Designing a minibinder against a TonB family protein

The target is an energy transducer TonB family protein from Cystobacterineae.

Target sequence: MWIPTLVLCVLSATAEVPVTPPVPLEAPPPVLPAHVPPPEIPATVLLRVTIDTAGEVSHVEVRQTAGVHFDRAAMAAAVKWRFQPARRGDVPIEVRVDVPVTFVPPVHGHHLETVEASGHGP

Starting binder sequence: MEEKRYRLIAIYRFRDTESFLRKFSSSESLLRRFFRRVYGGNARRGLLDFIEEFMRSGEPSSILYDPDGRRFLVIERSGDYYYIYLYERED

All structures and outcomes described here are computed predictions, and none has been measured in an experiment.

The first round makes the mutation E90L, in a loop at the binder's C-terminal end, and predicted binding is improved. The starting design has no reliable placement on the target, whereas the variant has one, with L90 just grazing target V68. Replacing a carboxylate near this nonpolar side chain may help, though so faint a contact is a thin explanation. The variant becomes the running best.

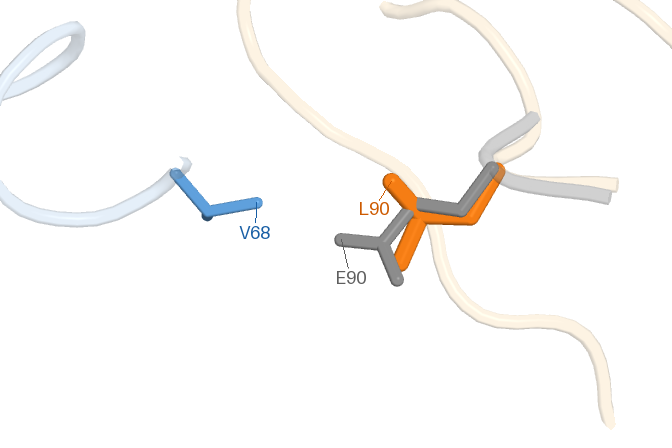
Binder mutation E90L is shown beside target V68, with the old side chain in gray, the new one in orange and the target in blue. These views use one predicted model apiece and draw its polar contacts as dashes; some don't hold up in repeat predictions, and the text doesn't count them.

Round 2 combines K23E, in the binder's first helix, with the loop mutation E28S. The pair ranks lower than the running best and is dropped. Binder K23 rests against target E94 and forms a salt bridge with it, while binder E28 only brushes target R96. After mutation, the binding mode is uncertain. The charge reversal is a plausible cause, since it would bring two carboxylates together, but its effect is not isolated.

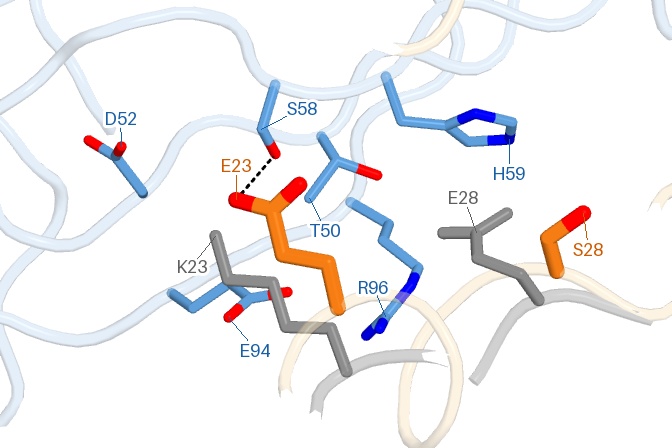
Binder mutations K23E and E28S are shown with target residues including S58, H59, E94 and R96.

In round 3, L8F and I11E on the binder's first strand accompany E28H. Predicted binding is greatly reduced, so the running best stands. Binder L8 lies against R72 and M75 of a target helix. Binder I11 meets M75 and V79 on that helix, while its backbone hydrogen bonds to the backbone of target V60. The variant cannot be placed with confidence. Burying a charge against methionine and valine is probably costly, and the larger ring at position 8 may add crowding.

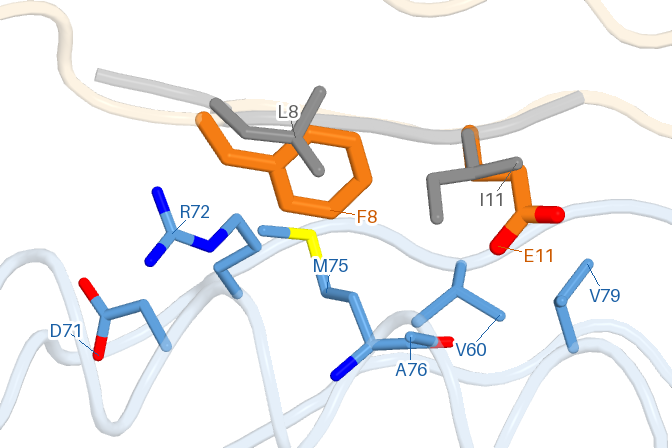
Binder mutations I11E and L8F are overlaid on the earlier design's pose, near target V60, R72, M75 and V79.

Round 4 tries I9M and R13H on the first strand and Y83I on the fourth. This variant ranks far worse and is set aside. In the running best, binder I9 and R13 pair through their backbones with target V62 and S58, as neighbouring strands do in a sheet. R13 also forms a salt bridge with target E56 and a hydrogen bond to the backbone of target V57, and both R13 and binder Y83 lean on target V79. No dependable complex emerges for the variant, perhaps because histidine and isoleucine lack the reach of the side chains they replace.

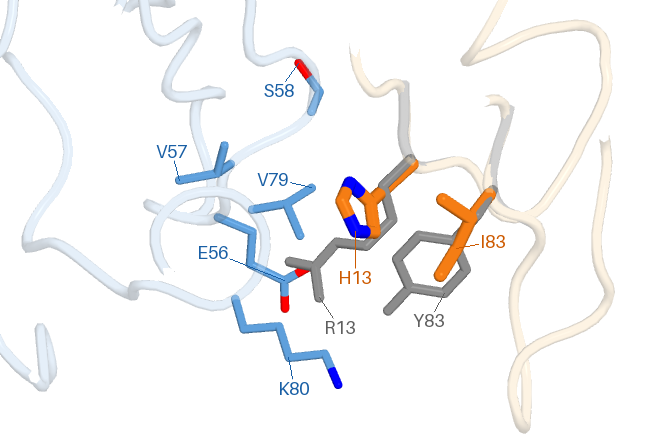
Binder mutations R13H and Y83I are overlaid on the earlier design's pose, near target E56, V57, S58 and V79.

Next, round 5 pairs the first-strand mutations L8I and Y12A, which are predicted to be strongly deleterious and are not kept. Binder Y12 both hydrogen bonds to target H59 and lies against it, roles that alanine's methyl group is ill equipped to fill. Isoleucine at position 8 moves the branch point toward the backbone, which may spoil the fit against target R72 and M75. Either change could explain why the variant has no well-defined position on the target.

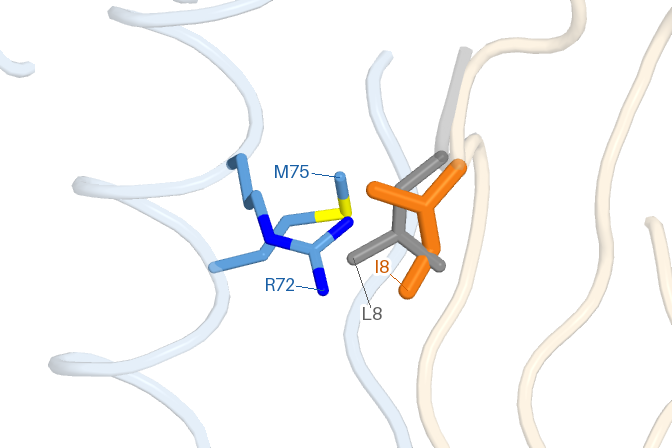
Binder mutation L8I is shown with target R72 and M75.

Round 6 tests I11Y alone. It ranks far lower, and isoleucine stays. The original side chain sits against target M75 and V79, whereas the tyrosine variant has no trustworthy pose. A long ring with a polar tip is probably a poor match for this nonpolar space beside the paired strands.

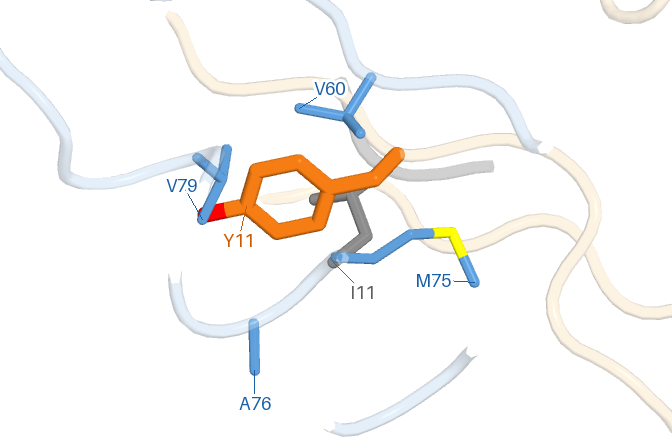
Binder mutation I11Y is overlaid on the earlier design's pose, among target V60, M75, A76 and V79.

With L8V, A10Y and Y12F in round 7, predicted binding is sharply reduced, and all three are discarded. The modelled complex becomes unreliable, so reasons must be inferred from the old contacts. Valine offers less reach toward target R72 and M75, tyrosine adds bulk where binder A10 meets target E61, and phenylalanine lacks the hydroxyl with which Y12 can bond to target H59. Their separate contributions are unknown.

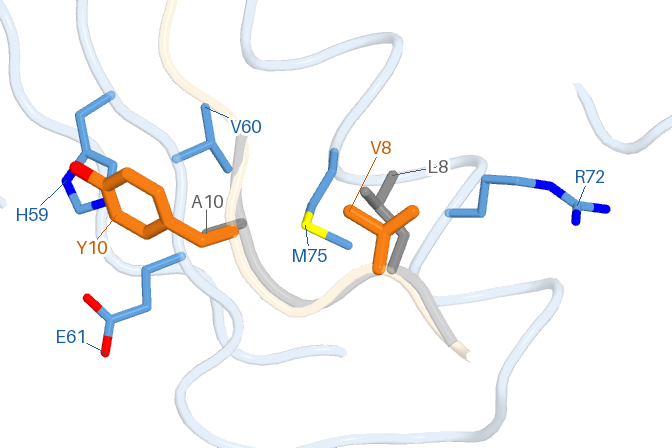
Binder mutations L8V and A10Y are overlaid on the earlier design's pose, with target H59, E61, R72 and M75.

Round 8 introduces L8R and E28K. The result ranks far worse than the running best, which is retained. No convincing placement is found for the variant. Arginine would put a positive charge where leucine lies against target R72 and M75, and lysine would put another near target R96, so repulsion is a reasonable guess. Every replacement of L8 so far has come with other mutations, which makes the case for leucine suggestive only.

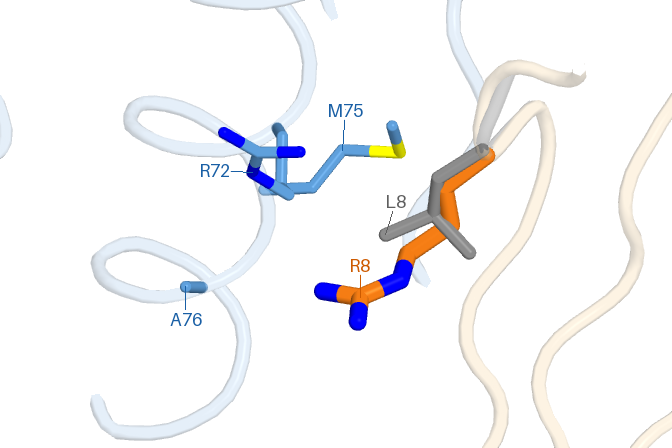
Binder mutation L8R is overlaid on the earlier design's pose, beside target R72, M75 and A76.

In round 9, R13H returns alongside the loop mutation S27Y. Together they are predicted to be highly deleterious, and neither is carried forward. Binder S27 scarcely reaches target R96, while R13 engages target E56, V57, S58 and V79. The variant's pose is uncertain, as in round 4. The shared histidine, shorter than arginine and mostly uncharged, is the natural suspect, although the new tyrosine could also interfere.

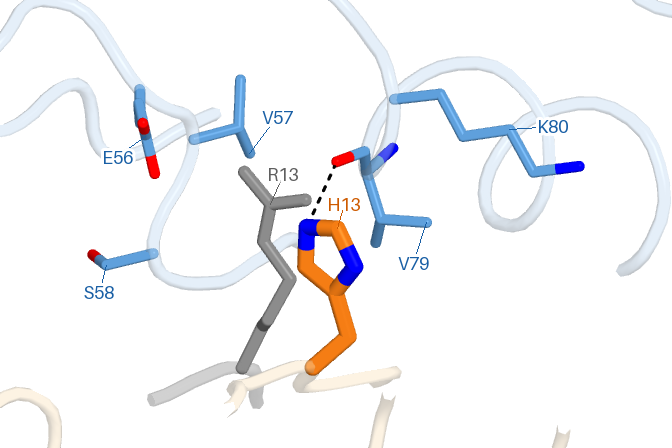
Binder mutation R13H is shown with target E56, V57, S58, V79 and K80.

Round 10 makes the single mutation I11V, and predicted binding is greatly reduced. Valine is only one carbon smaller, yet a design resting on target M75 and V79 gives way to one with no secure placement. Taken with the tyrosine and glutamate variants, this suggests that the site needs a closely matched shape as well as nonpolar character. The running best keeps I11.

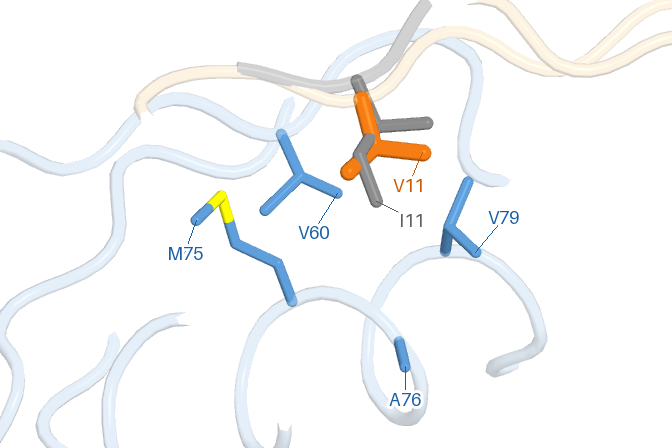
Binder mutation I11V is shown among target V60, M75, A76 and V79.

Round 11 brings together A10S and K23L. The variant ranks higher and becomes the running best. Binder S10 lies against target E61, as alanine did. Binder L23 gives up the salt bridge to target E94 and lightly touches target S58, and binder R7 loses its contact with target V68. These contacts do not readily explain the gain, though a small polar residue may suit the surroundings of E61. The salt bridge is evidently dispensable here, so its loss alone is unlikely to account for round 2.

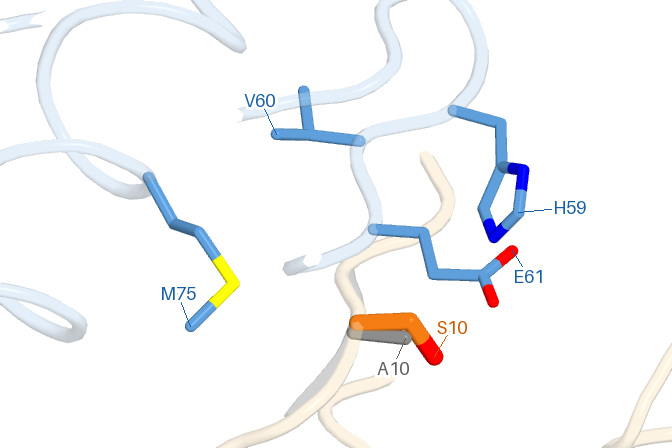
Binder mutation A10S is shown with target H59, V60, E61 and M75.

Three strand mutations, Y6D, R13Q and Y81K, make up round 12. Predicted binding is essentially unchanged, and they are not adopted. Binder position 6 trades a glancing contact with target V68 for a hydrogen bond from its backbone to target R72. Binder Q13 keeps the bonds to target V57 and S58 but loses arginine's salt bridge to E56 and its contacts with V79. Binder K81 hardly reaches target E56, to which tyrosine was hydrogen bonded. Gains and losses may cancel, and arginine at position 13 is not essential in this combination.

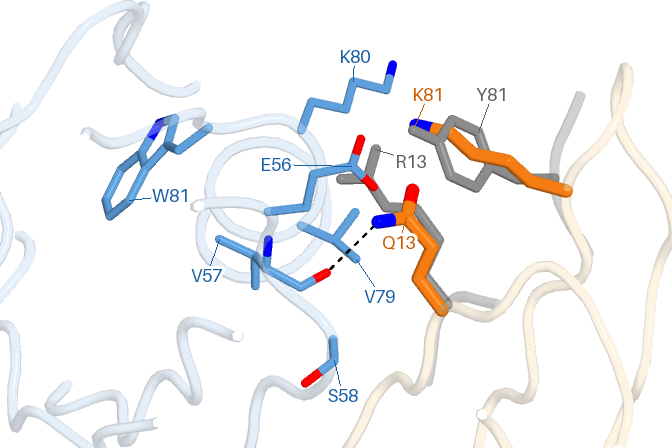
Binder mutations R13Q and Y81K are shown with target residues including E56, V57, S58 and V79.

Round 13 combines the loop mutations S27P and G69E with R44L in the third helix. This design ranks better, and all three enter the running best. Proline loses serine's marginal contact with target R96, and binder positions 44 and 69 have no lasting contact with the target before or after. The interface therefore offers no explanation, although an effect on the binder's own fold, such as a stiffer loop, is possible.

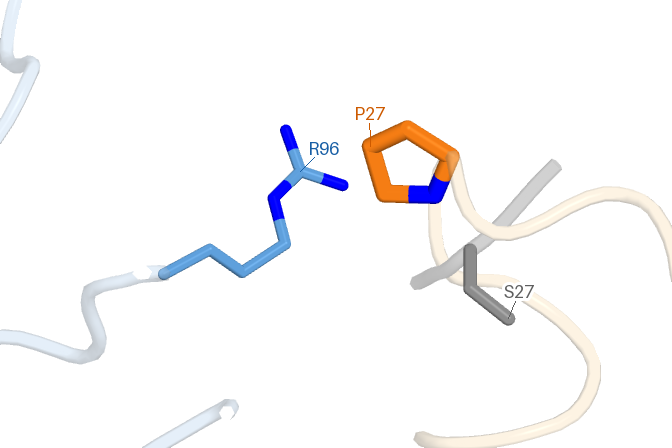
Binder mutation S27P is shown with target R96.

In round 14, S10Q alone is predicted to be deleterious, so serine remains. Glutamine still lies against target E61 and even adds a hydrogen bond to target H59. An added bond need not be a net gain: ordering a long, flexible side chain and stripping away its water may cost more than the bond returns. A preference for small residues here would also fit the A10Y variant of round 7.

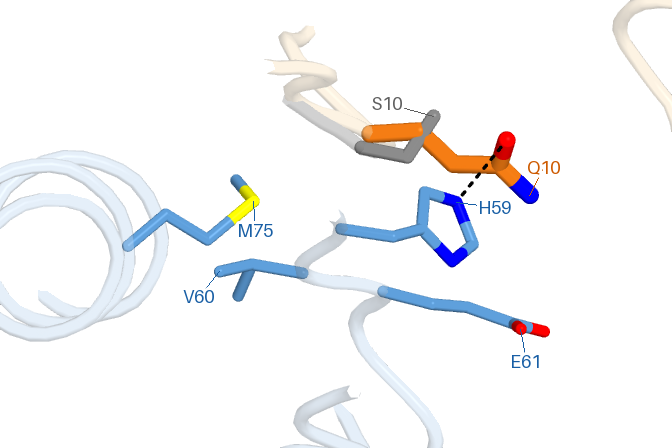
Binder mutation S10Q is shown with target H59, V60, E61 and M75.

Round 15 tries R15L, in the loop after the first strand, with Y81F on the fourth. Predicted binding is reduced, and the pair is left behind. Both original residues engage target E56, R15 through a salt bridge and Y81 through a hydrogen bond. Neither replacement keeps a consistent contact with the target, and a new contact between binder S10 and target H59 does not make up the difference. The E56 carboxylate appears to favor charged or hydrogen-bonding partners, though the two losses cannot be weighed separately.

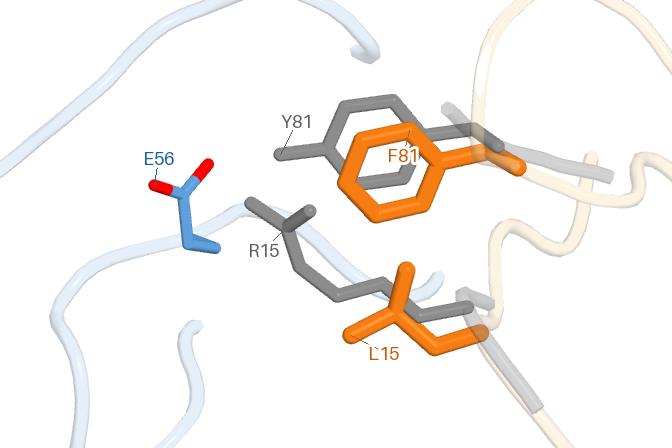
Binder mutations Y81F and R15L are shown with target E56.

For round 16, the mutations are N42R in a loop and F72K on the third strand. The variant ranks far higher and takes over as the running best. Neither position makes a persistent contact with the target in either form, so the contacts leave this large gain unexplained. Both mutations add positive charge, which might alter long-range electrostatics or favor the binder's fold, but neither can be credited individually.

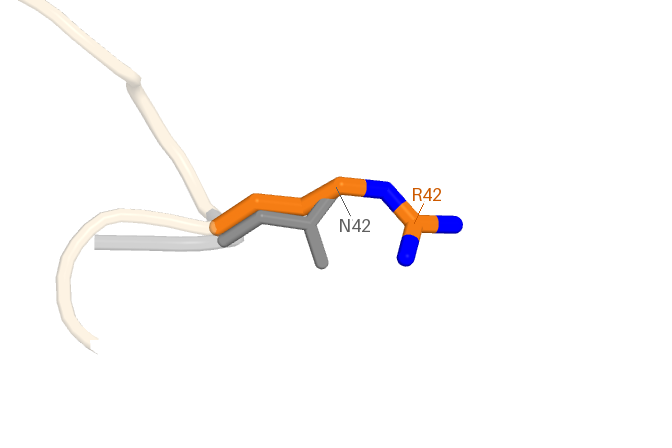
Binder mutation N42R is shown, with no target residue near enough to be drawn.

Round 17 makes S26A in a loop and L47G in the third helix. Predicted binding is improved, and both are carried forward. Alanine loses serine's faint touch on target R96, while binder position 47 has no stable target contact as leucine or glycine. Again the contacts give no reason, and since glycine usually destabilizes helices, this result should not be generalized.

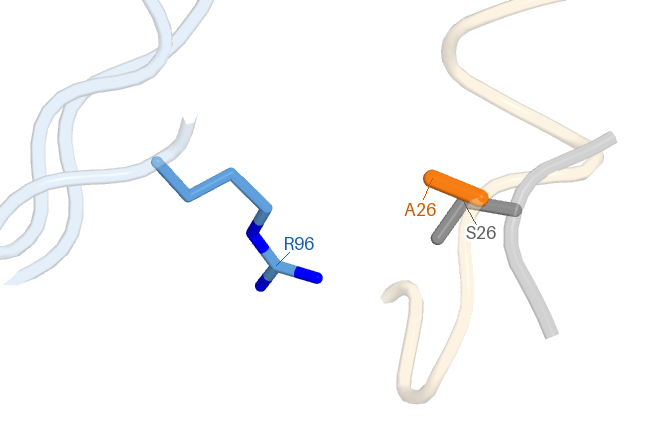
Binder mutation S26A is shown with target R96.

Round 18 pairs R13K with I51F in the third helix. The combination is predicted to be roughly neutral, and the running best is kept. Lysine preserves the backbone pairing with target S58 and the contact with target V79, while exchanging a hydrogen bond to the backbone of target V57 for one to that of V79. Binder position 51 makes no regular target contact either way. Considered with the glutamine and histidine variants, this suggests that position 13 accommodates long, flexible polar side chains.

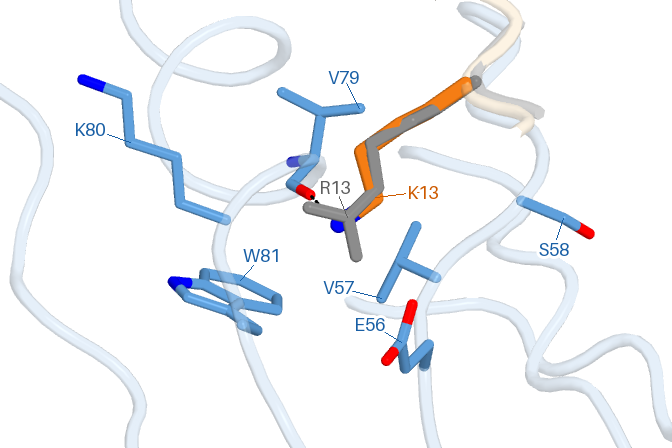
Binder mutation R13K is shown with target residues including E56, V57, S58 and V79.

The best design overall is the one from round 17. It carries A10S, K23L, S26A, S27P, N42R, R44L, L47G, G69E, F72K and E90L, ranks far better than the start, and has a confidently predicted interface.

Final binder sequence: MEEKRYRLISIYRFRDTESFLRLFSAPESLLRRFFRRVYGGRALRGGLDFIEEFMRSGEPSSILYDPDERRKLVIERSGDYYYIYLYERLD

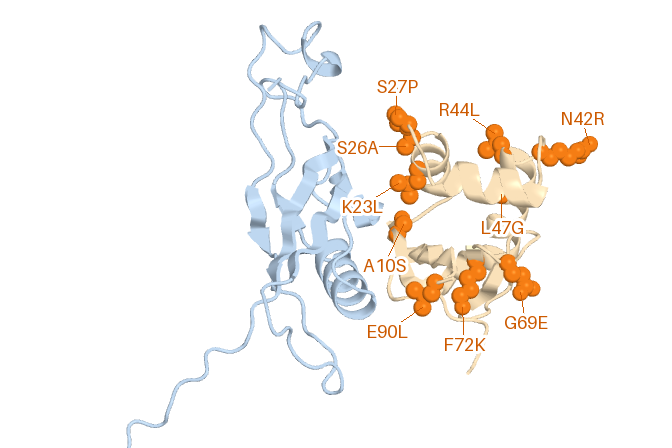
The whole final complex is shown with the target in pale blue, the binder in pale orange and the side chains that differ from the start as orange spheres.

Against this target, the predictions favor a binder strand that pairs with the target's own, with binder positions 9, 11 and 13 making backbone hydrogen bonds to target V62, V60 and S58. Side chains along that strand also cover the adjacent target helix. The clearest preference is for isoleucine at position 11, against target M75 and V79. Leucine appears to suit position 8, against target R72 and M75, and position 13 takes a long polar residue such as arginine, lysine or glutamine. Binder R7 and Y83 extend the coverage to target V68 and V79.

Around target H59, the predictions favor a small residue at binder position 10 and probably tyrosine at 12. In the final design both S10 and Y12 hydrogen bond to that histidine, and S10 also bonds to the backbone of target V60. Binder L23 and L30 rest on target S58 and E61, while binder R15 and Y81 supply a positive charge and a hydroxyl for target E56.

The changes to avoid are a smaller or bulkier side chain at binder position 11 and a long one at 10. On the less direct evidence of combined mutations, the predictions also disfavor charge at 8 or 11, histidine at 13, an acid at 23, and the removal of both polar partners of target E56. With that interface preserved, they leave room for substantial gains from mutations elsewhere in the binder.